The binder covers a patch of bacterial thymidylate synthase where a stretch of strand lies beside helices, offering exposed backbone, hydrophobic side chains and charges of both signs. The binder is an antibody Fv. Every structure and outcome here comes from prediction, and nothing is measured.

Target sequence: MRATADPQVMIRNVGQESVILDLKTERYLGLNEVGTRMWTAIVGAPSIQSAYDALVAEYEVDPKRLREDMEDLLRRLVEERLIALDPVSERVGNQSA

Starting Fv: VH: EVQLVESGGGLVQPGRSLRLSCAASGFTLSRHTMHWVRQAPGKGLEWVSGIRGGSGSTDYADSVKGRFTISRDNAKNSLYLQMNSLRAEDTALYYCAKDDSLYVVSPTRLDYWGQGTLVTVSS VL: DIQMTQSPSSLSASVGDRVTITCRASQSISSYLNWFQHKPGKAPKLLIYGASTLQSGVPSRFSGSGSGTDFTLTISSLQPEDFATYYCQQSNSYTPLTFGQGTKLEIK

Predicted structure:
């Protein structure tokens, strides 16, 4: 799975925090420092798995907790329509149950 | 179950200081954005201050900025509001409130509140 | 700051009535509007978030609608336990949290 933000979705930083905004829908999510880093990893990585791997290496926290937190943030981002989840450009079902 | 219990309110003279406490149970306080909200007699709810989960970054309403300080003690799972240079208009019932979301500071979802602690500022 | 204006300031209604409370924001807040119920001597209770999403455990007679600047809380069939003051609250990331002045609902 890969996460993509629409071209009309933008980020505005306030110090180490951010606001993710969709200009057409006025949907948004304000993120603290950790949430901002998670967003950057999620939208900048070739897959959700690679974003997770980078975050685990960076934060030295319980990997299960980090995965749960990241998945919760992903759910919120999809719920707010700020991000879309797509299969990686490869065979369908490679990473799905 | 989630519980929030405020304490530290009382009668205090203008210009003096008071520290409010909010003891949390049923969740890890430092992982959630936490807020203080107050209600003056006969008035509605007014947001006072917030502290972000994780980083601990803080925000204040203009009416209290420079006089009030929000803080937390992760070992005691507790939230604090240090109130300096108190004024009569700070008289209110003070609530602590928990935001539902991890890492998200807005939009807010204040899902649990305490019962409040009364602060009276008068001569 | 975003000003939140509720209407009416108070109203009286009978058990079984449909009740509508409105809230207007001074600028667009998209759908980021919460509703709270507050009874004397109790903690405020979150009813609705995101303008229309019911909080867990809130009876289905409560509903919310609106986006932009105009929002509505509806109680479809008023119950005796619904006597309370109701507050709207904007949750936009760019401003301090602000609440409406409250609407006191009295049961006849």
């Amino acid at each position: 799975m890969r996460a993509t933000a629409d071209p009309q979705v933008m980020i505005r930083n306030v110090g180490q925090e951010s606001v993710i905004l969709d200009l057409k829908t006025e949907r948004y999510l304000g993120l603290n420092e950790v949430g901002t880093r998670m967003w950057t990893a999620i939208v900048g990585a070739p897959s959700i798995q690679s974003a997770y791997d980078a975050l685990v290496a960076e934060y030295e926290v319980d990997p299960k907790r980090l995965r749960e937190d990241m998945e919760d943030l992903l759910r919120r981002l999809v719920e707010e329509r700020l991000i879309a989840l797509d299969p990686v450009s490869e065979r369908v079902g490679n990473q799905s149950a | 179950e989630v519980q929030l219990v405020e304490s530290g309110g009382g009668l205090v003279q203008p210009g003096r200081s008071l520290r409010l406490s909010c003891a949390a149970s049923g969740f890890t306080l430092s992982r959630h954005t936490m807020h203080w909200v107050r209600q003056a007699p006969g008035k509605g709810l007014e947001w006072v201050s917030g502290i972000r989960g994780g980083s601990g970054s803080t925000d204040y309403a203009d009416s209290v900025k420079g006089r009030f300080t929000i803080s937390r003690d992760n070992a005691k799972n507790s939230l604090y509001l240090q109130m300096n240079s108190l004024r009569a208009e700070d008289t209110a019932l003070y609530y602590c409130a928990k935001d539902d979301s991890l890492y998200v500071v807005s939009p807010t979802r204040l899902d649990y509140w305490g019962q409040g602690t009364l602060v009276t500022v008068s001569s | 700051d975003i000003q939140m204006t509720q209407s009416p300031s108070s109203l009286s209604a009978s058990v079984g009535d449909r009740v509508t409370i409105t809230c207007r924001a001074s600028q667009s807040i998209s759908s980021y509007l919460n509703w709270f119920q507050h009874k004397p001597g109790k903690a405020p209770k979150l009813l609705i978030y995101g303008a229309s999403t019911l909080q867990s455990g809130v009876p289905s007679r409560f509903s919310g609608s609106g986006s932009g600047t105009d929002f509505t809380l509806t109680i479809s069939s008023l119950q005796p336990e619904d006597f309370a003051t109701y507050y709207c609250q904007q949750s936009n990331s760019y401003t301090p949290l602000t609440f409406g002045q409250g609407t006191k609902l009295e049961i006849k």

Numbering runs sequentially along each chain, not by an antibody scheme. Binder residues carry VH or VL, and all others belong to the target. Each mutant is compared with the parent sequence, the best design so far.

## Mutant 1

What does VH Tyr103Gln do in CDR-H3?

It is predicted to destabilize the complex greatly. The tyrosine lies against Asn32, Val34, Met38 and Asp69, hydrogen-bonds to Asp69 and pairs its backbone with that of Asn32. The mutant cannot be placed reliably, suggesting that a flexible amide is a poor substitute for the ring.

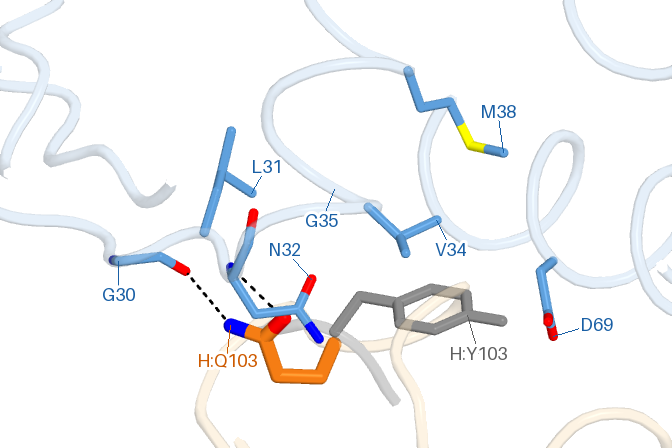
VH Tyr103Gln near Asn32, Val34, Met38 and Asp69, with the old side chain gray, the new one orange and target residues blue. Here and below, any dashes link polar atoms that lie close in one sampled model; the discussion ignores those that don't recur across predictions.

## Mutant 2

How does VH Pro107Gln fare, further along that loop?

It scores far below the parent sequence. Proline rests against Tyr28 and Leu29, while the mutant has no dependable binding geometry. The ring probably supplies both a compact nonpolar surface and a restraint on the loop.

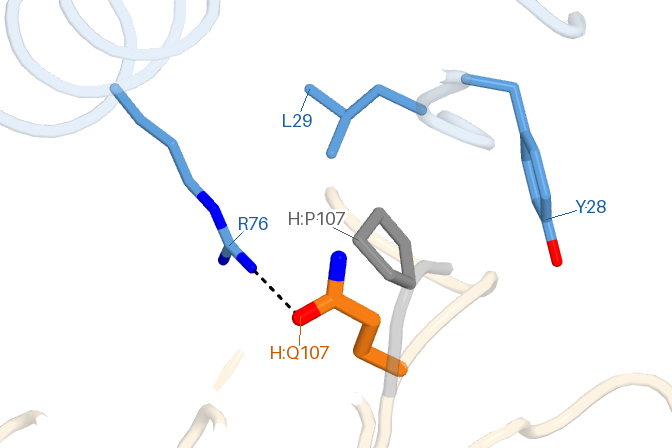
VH Pro107Gln beside Tyr28, Leu29 and Arg76.

## Mutant 3

What follows from VH Ser57Asn in CDR-H2?

This swap is predicted to stabilize the complex and is kept. Both side chains only graze Glu17. Elsewhere, the VH Leu102 backbone gains a hydrogen bond to Asn32, and VH Ser101 loses one to Arg76. These contacts do not clearly explain the gain.

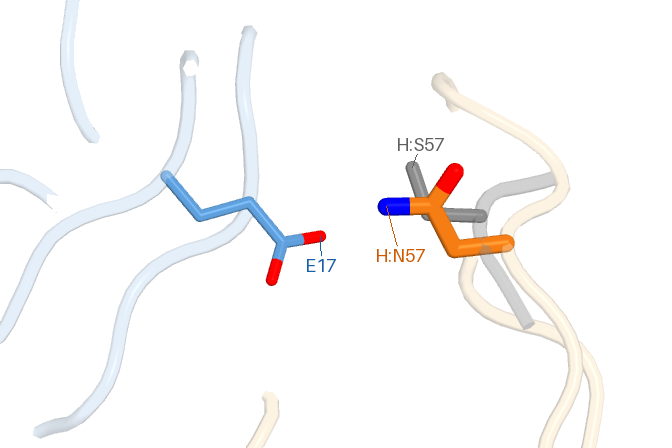
VH Ser57Asn with Glu17.

## Mutant 4

What does one extra carbon do in VH Val104Ile?

The mutant scores far below the parent sequence. This CDR-H3 valine sits against Leu29 and Arg76, and with isoleucine no trustworthy complex emerges. Both are branched and hydrophobic, so limited room is the likely cause.

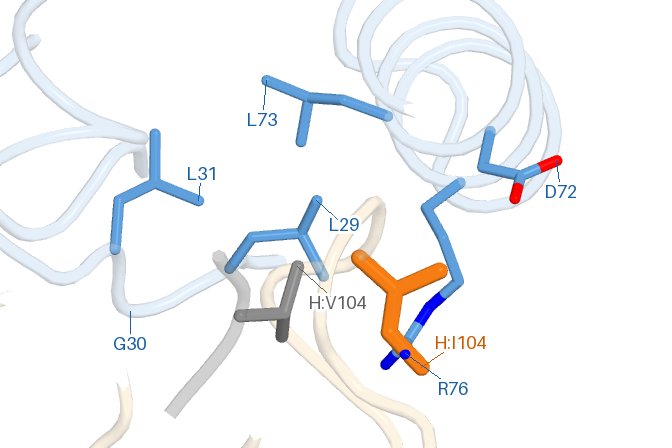
VH Val104Ile laid onto the earlier design's pose, near Leu29, Leu73 and Arg76.

## Mutant 5

How does CDR-H3 respond to VH Leu102Pro?

The mutant scores above the parent sequence and replaces it. Proline retains the backbone hydrogen bond to Asn32 but gives up leucine's contact with Asp69, and VH Pro107 loses a backbone hydrogen bond to Arg76. Lost contacts cannot explain the improvement, but proline may stiffen the loop in a suitable shape.

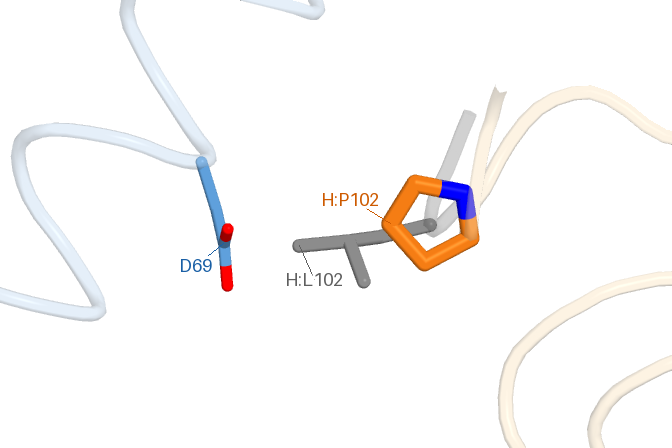
VH Leu102Pro near Asp69.

## Mutant 6

What happens when VH Tyr103Val, VH Arg109Gln and VL Tyr49Gln come together?

They are predicted to destabilize the complex severely. The binder shifts, and VH Val103 keeps the backbone pairing with Asn32 and touches Val34, Gly35, Met38 and Leu73, but loses the Asp69 hydrogen bond. Neither glutamine holds a lasting contact, so Glu79 loses its salt bridge to VH Arg109 and its hydrogen bond to framework residue VL Tyr49. No single swap can be blamed.

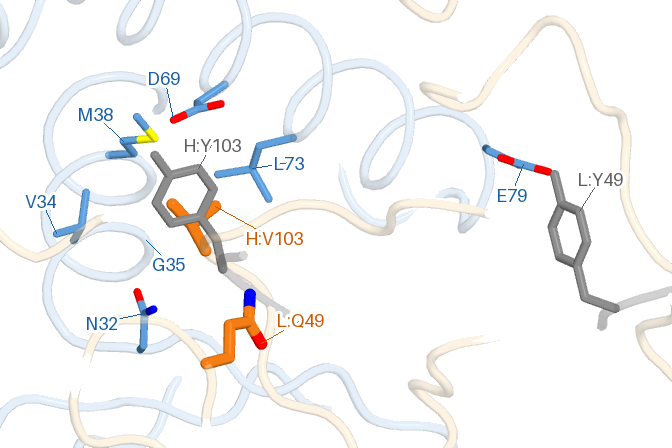
VH Tyr103Val and VL Tyr49Gln with Val34, Met38, Asp69 and Glu79.

## Mutant 7

Where do VH Arg52Ile, VH Arg109Asp and VL Asn92Met leave the design?

It scores below the parent sequence. VH Ile52 touches Glu17 without the former salt bridge, and VH Asp109 loses the bridge to Glu79 and scarcely reaches Arg76. VL Met92 adds contact with Tyr28, but VH Val104 and VH Pro107 lose packing. The new nonpolar contacts apparently cannot cover these losses.

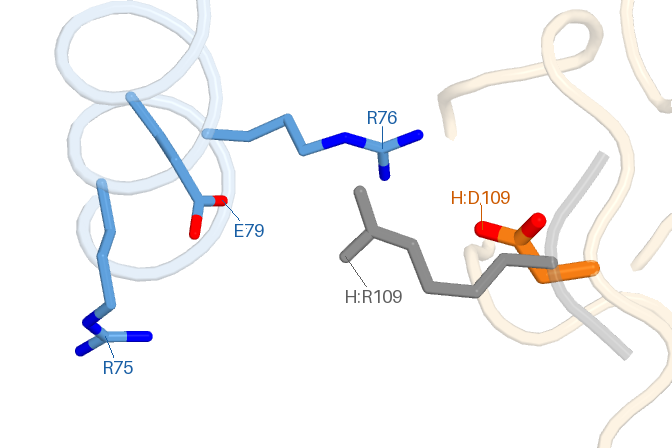
VH Arg109Asp near Arg75, Arg76 and Glu79.

## Mutant 8

What does a negative charge bring in VH Pro107Asp?

It is predicted to destabilize the complex. Aspartate trades proline's contacts with Tyr28 and Leu29 for a salt bridge to Arg76, but sits near the like-charged Glu80. VH Ser106 loses its backbone pairing with Gly30, and Glu79 loses its bonds to VH Arg109 and VL Tyr49. The disruption seems to outweigh the new bridge.

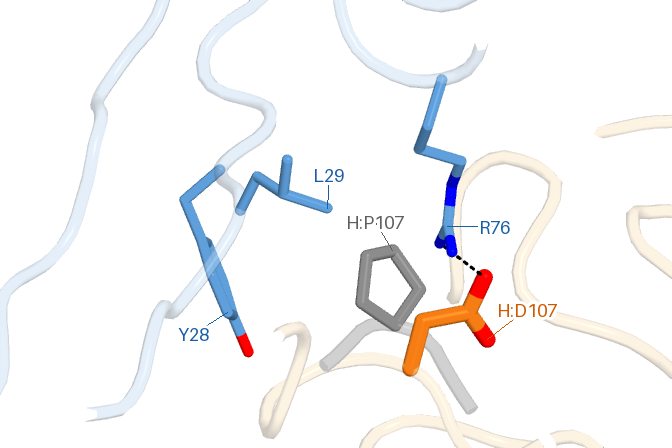
VH Pro107Asp beside Tyr28, Leu29 and Arg76.

## Mutant 9

How does the bulkier VH Ser106Tyr compare?

It scores about level with the parent sequence and is not kept. Tyrosine preserves the Tyr28 contact and the backbone pairing with Gly30, and also leans on Val19 and Gly30, while VH Val105 loses its packing against Gly30. This CDR-H3 position appears to have spare room, with little reward for filling it.

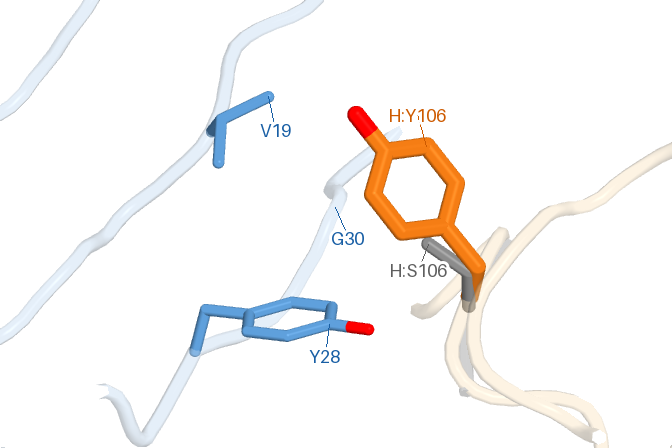
VH Ser106Tyr with Val19, Tyr28 and Gly30.

## Mutant 10

What is the joint effect of VH Arg52Lys, VH Ser106Asn and VH Pro107Gln?

The trio scores far below the parent sequence. VH Lys52 loses the Glu17 salt bridge despite its charge. VH Asn106 bonds to Gly30 through its side chain instead of its backbone, and VH Gln107 bonds to the Tyr28 backbone and Arg76. Losing proline is a plausible cause, given mutant 2, though the other swaps may contribute.

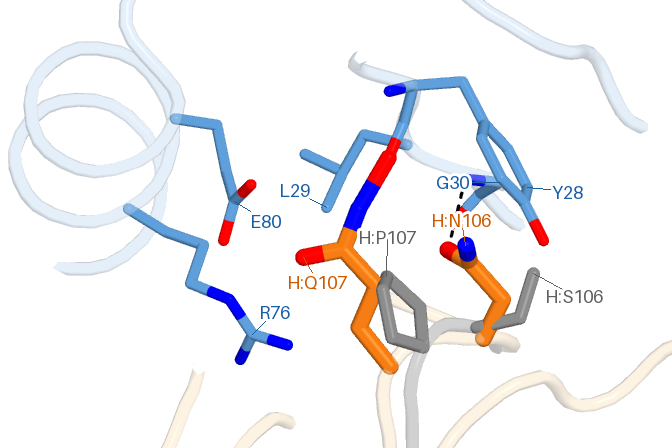
VH Ser106Asn and VH Pro107Gln near Tyr28, Leu29, Gly30 and Arg76.

## Mutant 11

What comes of combining VH Arg52His, VH Asn57Ser and VL Ser31Arg?

The combination is predicted to stabilize the complex, and all three swaps carry forward. VH His52 replaces the Glu17 salt bridge with a hydrogen bond and close packing, VH Ser55 also engages Glu17, and VH Gly53 bonds to Asn32. VH position 57 returns to serine, still without a lasting contact.

In CDR-L1, where serine has no regular partner, VL Arg31 bridges to Glu79 and Glu80 despite nearby Arg27, while VL Tyr49 lets go of Glu79. Arginine suits this acidic pair, but the gain cannot be assigned to one swap.

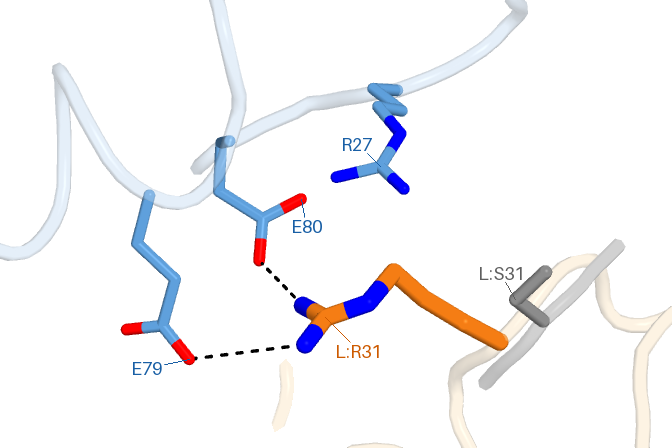
VL Ser31Arg with Arg27, Glu79 and Glu80.

## Mutant 12

How does the complex respond to VH Tyr103Asp?

Strong destabilization is predicted. Tyrosine's contacts with Val34, Met38 and Asp69 give way to an uncertain placement. Aspartate is probably too small and polar for this patch, and it may repel Asp69.

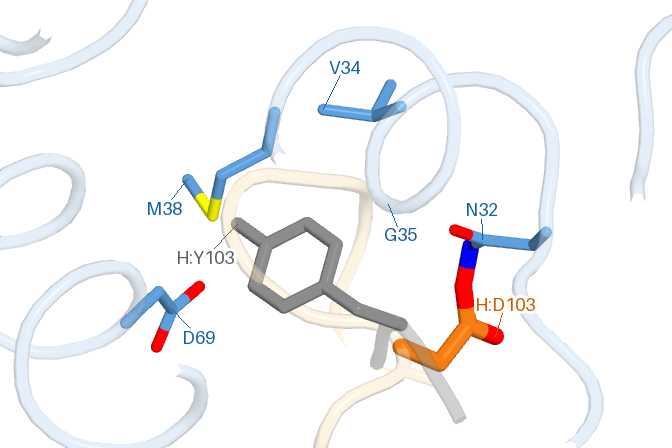
VH Tyr103Asp near Val34, Met38 and Asp69.

## Mutant 13

What does exchanging one basic residue for another do in VH Arg109Lys?

Predicted stability is about unchanged, and the parent sequence stays. Arginine lies along Arg76 and bridges to Glu79, whereas lysine has no persistent partner. VH Tyr103 gains a hydrogen bond to Asp72 and VL Asn92 gains contact with Tyr28, which may compensate. The salt bridge itself seems dispensable.

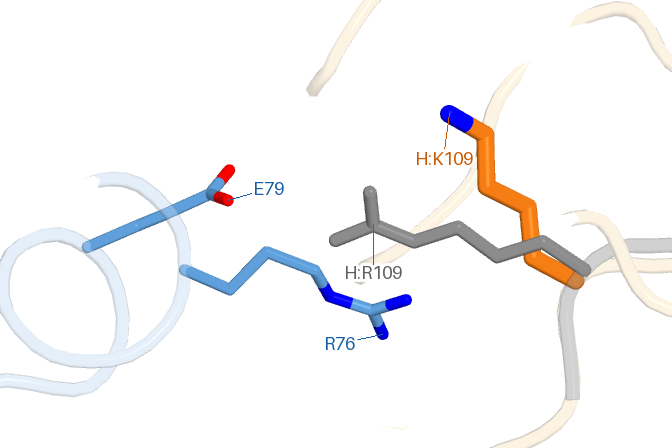
VH Arg109Lys with Arg76 and Glu79.

## Mutant 14

How does VH Thr28Val fare in CDR-H1?

It roughly ties with the parent sequence and is not adopted. Neither residue touches the target consistently, which probably explains why replacing a hydroxyl with a methyl matters little.

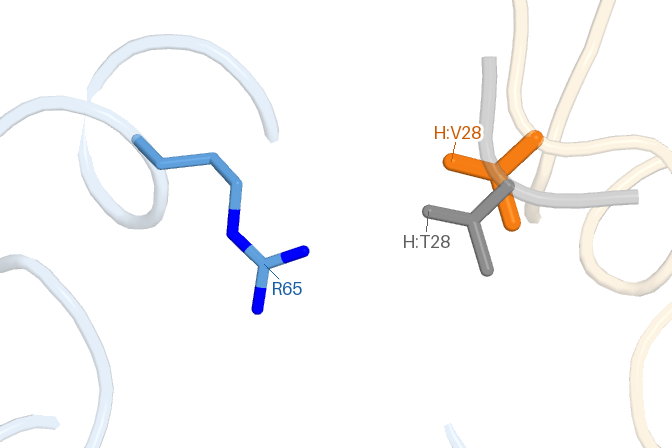
VH Thr28Val with Arg65.

## Mutant 15

What happens with an uncharged side chain in VH Arg109Met?

The mutant scores far below the parent sequence. Methionine loses the Glu79 bridge and only brushes Arg76. Lysine loses that bridge at no evident cost, so the likely need is positive charge near the acidic helix. The glutamine and aspartate mutants fit this reading, although they carry other swaps.

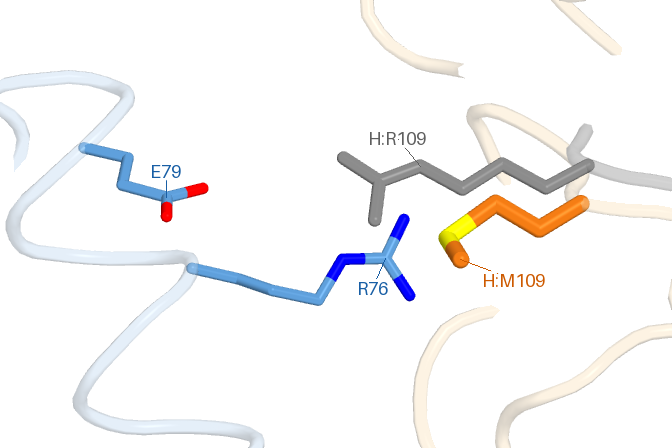
VH Arg109Met near Arg76 and Glu79.

## Mutant 16

What does VL Ser93Gly do in CDR-L3?

It is predicted to destabilize the complex sharply. Serine makes only glancing contact with Tyr28, yet the mutant cannot be positioned with confidence. The contacts leave this unexplained, though glycine may loosen the loop.

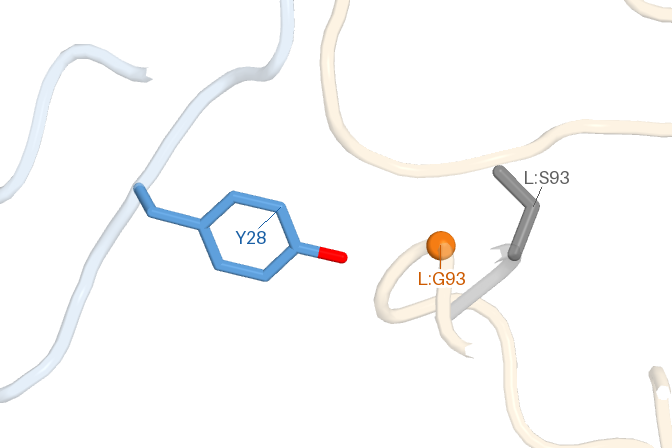
VL Ser93Gly laid onto the earlier design's pose, beside Tyr28.

## Mutant 17

How does a different aromatic ring fare in VL Tyr32Trp?

It scores far below the parent sequence. This CDR-L1 tyrosine touches Tyr28 and Glu80, hydrogen-bonding to Glu80 and the Tyr28 backbone. Tryptophan keeps only the Tyr28 packing, while VH Ser106 loses hold of Tyr28 and VH His52 loses its packing against Glu17. The larger ring apparently cannot replace a well-placed hydroxyl.

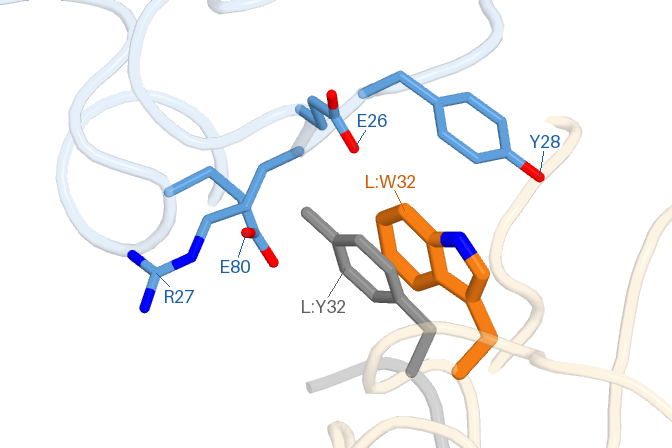
VL Tyr32Trp with Arg27, Tyr28 and Glu80.

## Mutant 18

What results from VH Gly53Lys, VH Ser55Thr and VH Val104Ile together?

They are predicted to destabilize the complex greatly. In the parent sequence, the glycine backbone bonds to Asn32, the serine bonds to Glu17, and the valine meets Leu29 and Arg76. The mutant yields no reliable arrangement. Isoleucine alone is damaging in mutant 4 and may suffice here, leaving the effects of the CDR-H2 swaps unknown.

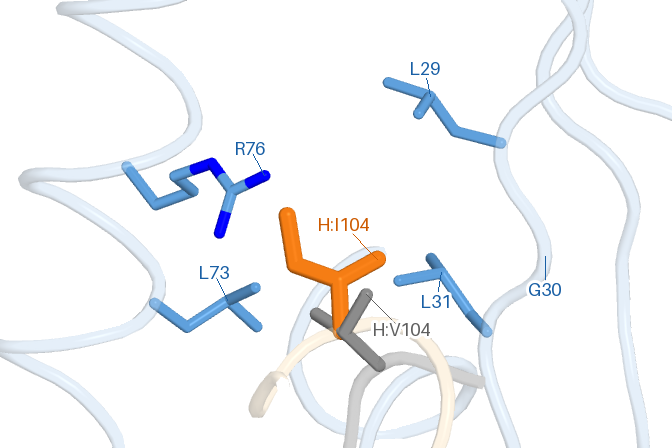
VH Val104Ile near Leu29, Leu73 and Arg76.

## What this target wants

The best design is mutant 11, which scores far above the start and has a confidently predicted interface. It differs from the start by VH Arg52His, VH Leu102Pro and VL Ser31Arg.

Final Fv: VH: EVQLVESGGGLVQPGRSLRLSCAASGFTLSRHTMHWVRQAPGKGLEWVSGIHGGSGSTDYADSVKGRFTISRDNAKNSLYLQMNSLRAEDTALYYCAKDDSPYVVSPTRLDYWGQGTLVTVSS VL: DIQMTQSPSSLSASVGDRVTITCRASQSISRYLNWFQHKPGKAPKLLIYGASTLQSGVPSRFSGSGSGTDFTLTISSLQPEDFATYYCQQSNSYTPLTFGQGTKLEIK

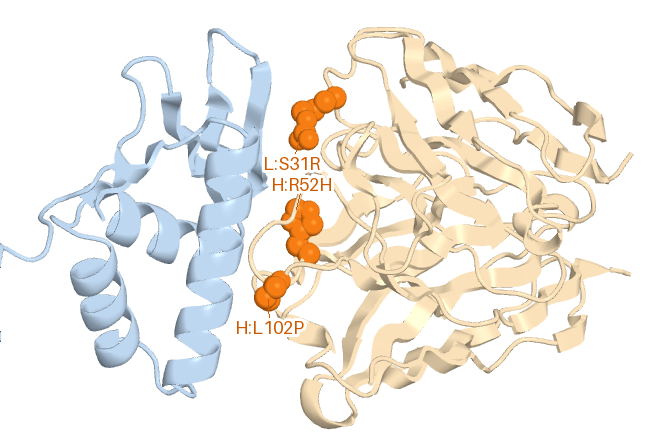
The whole final complex, with the target pale blue, the binder pale orange and side chains that differ from the start as orange spheres.

The predictions favor a CDR-H3 that pairs its backbone with Gly30 and Asn32 through VH positions 103, 105 and 106. They favor tyrosine at VH 103 against Val34, Met38 and Asp69, a compact valine at VH 104, and prolines at VH 102 and VH 107.

Around this core, they favor a positive side chain at VH 109 and a hydrogen-bonding tyrosine at VL 32. Arginine at VL 31 facing Glu79 and Glu80, and histidine at VH 52 facing Glu17, are supported only as part of a combination.

The swaps to avoid, on these predictions, are those that shrink VH Tyr103, enlarge VH Val104, put a polar residue in place of VH Pro107, remove the positive charge at VH 109, or introduce tryptophan at VL 32 or glycine at VL 93.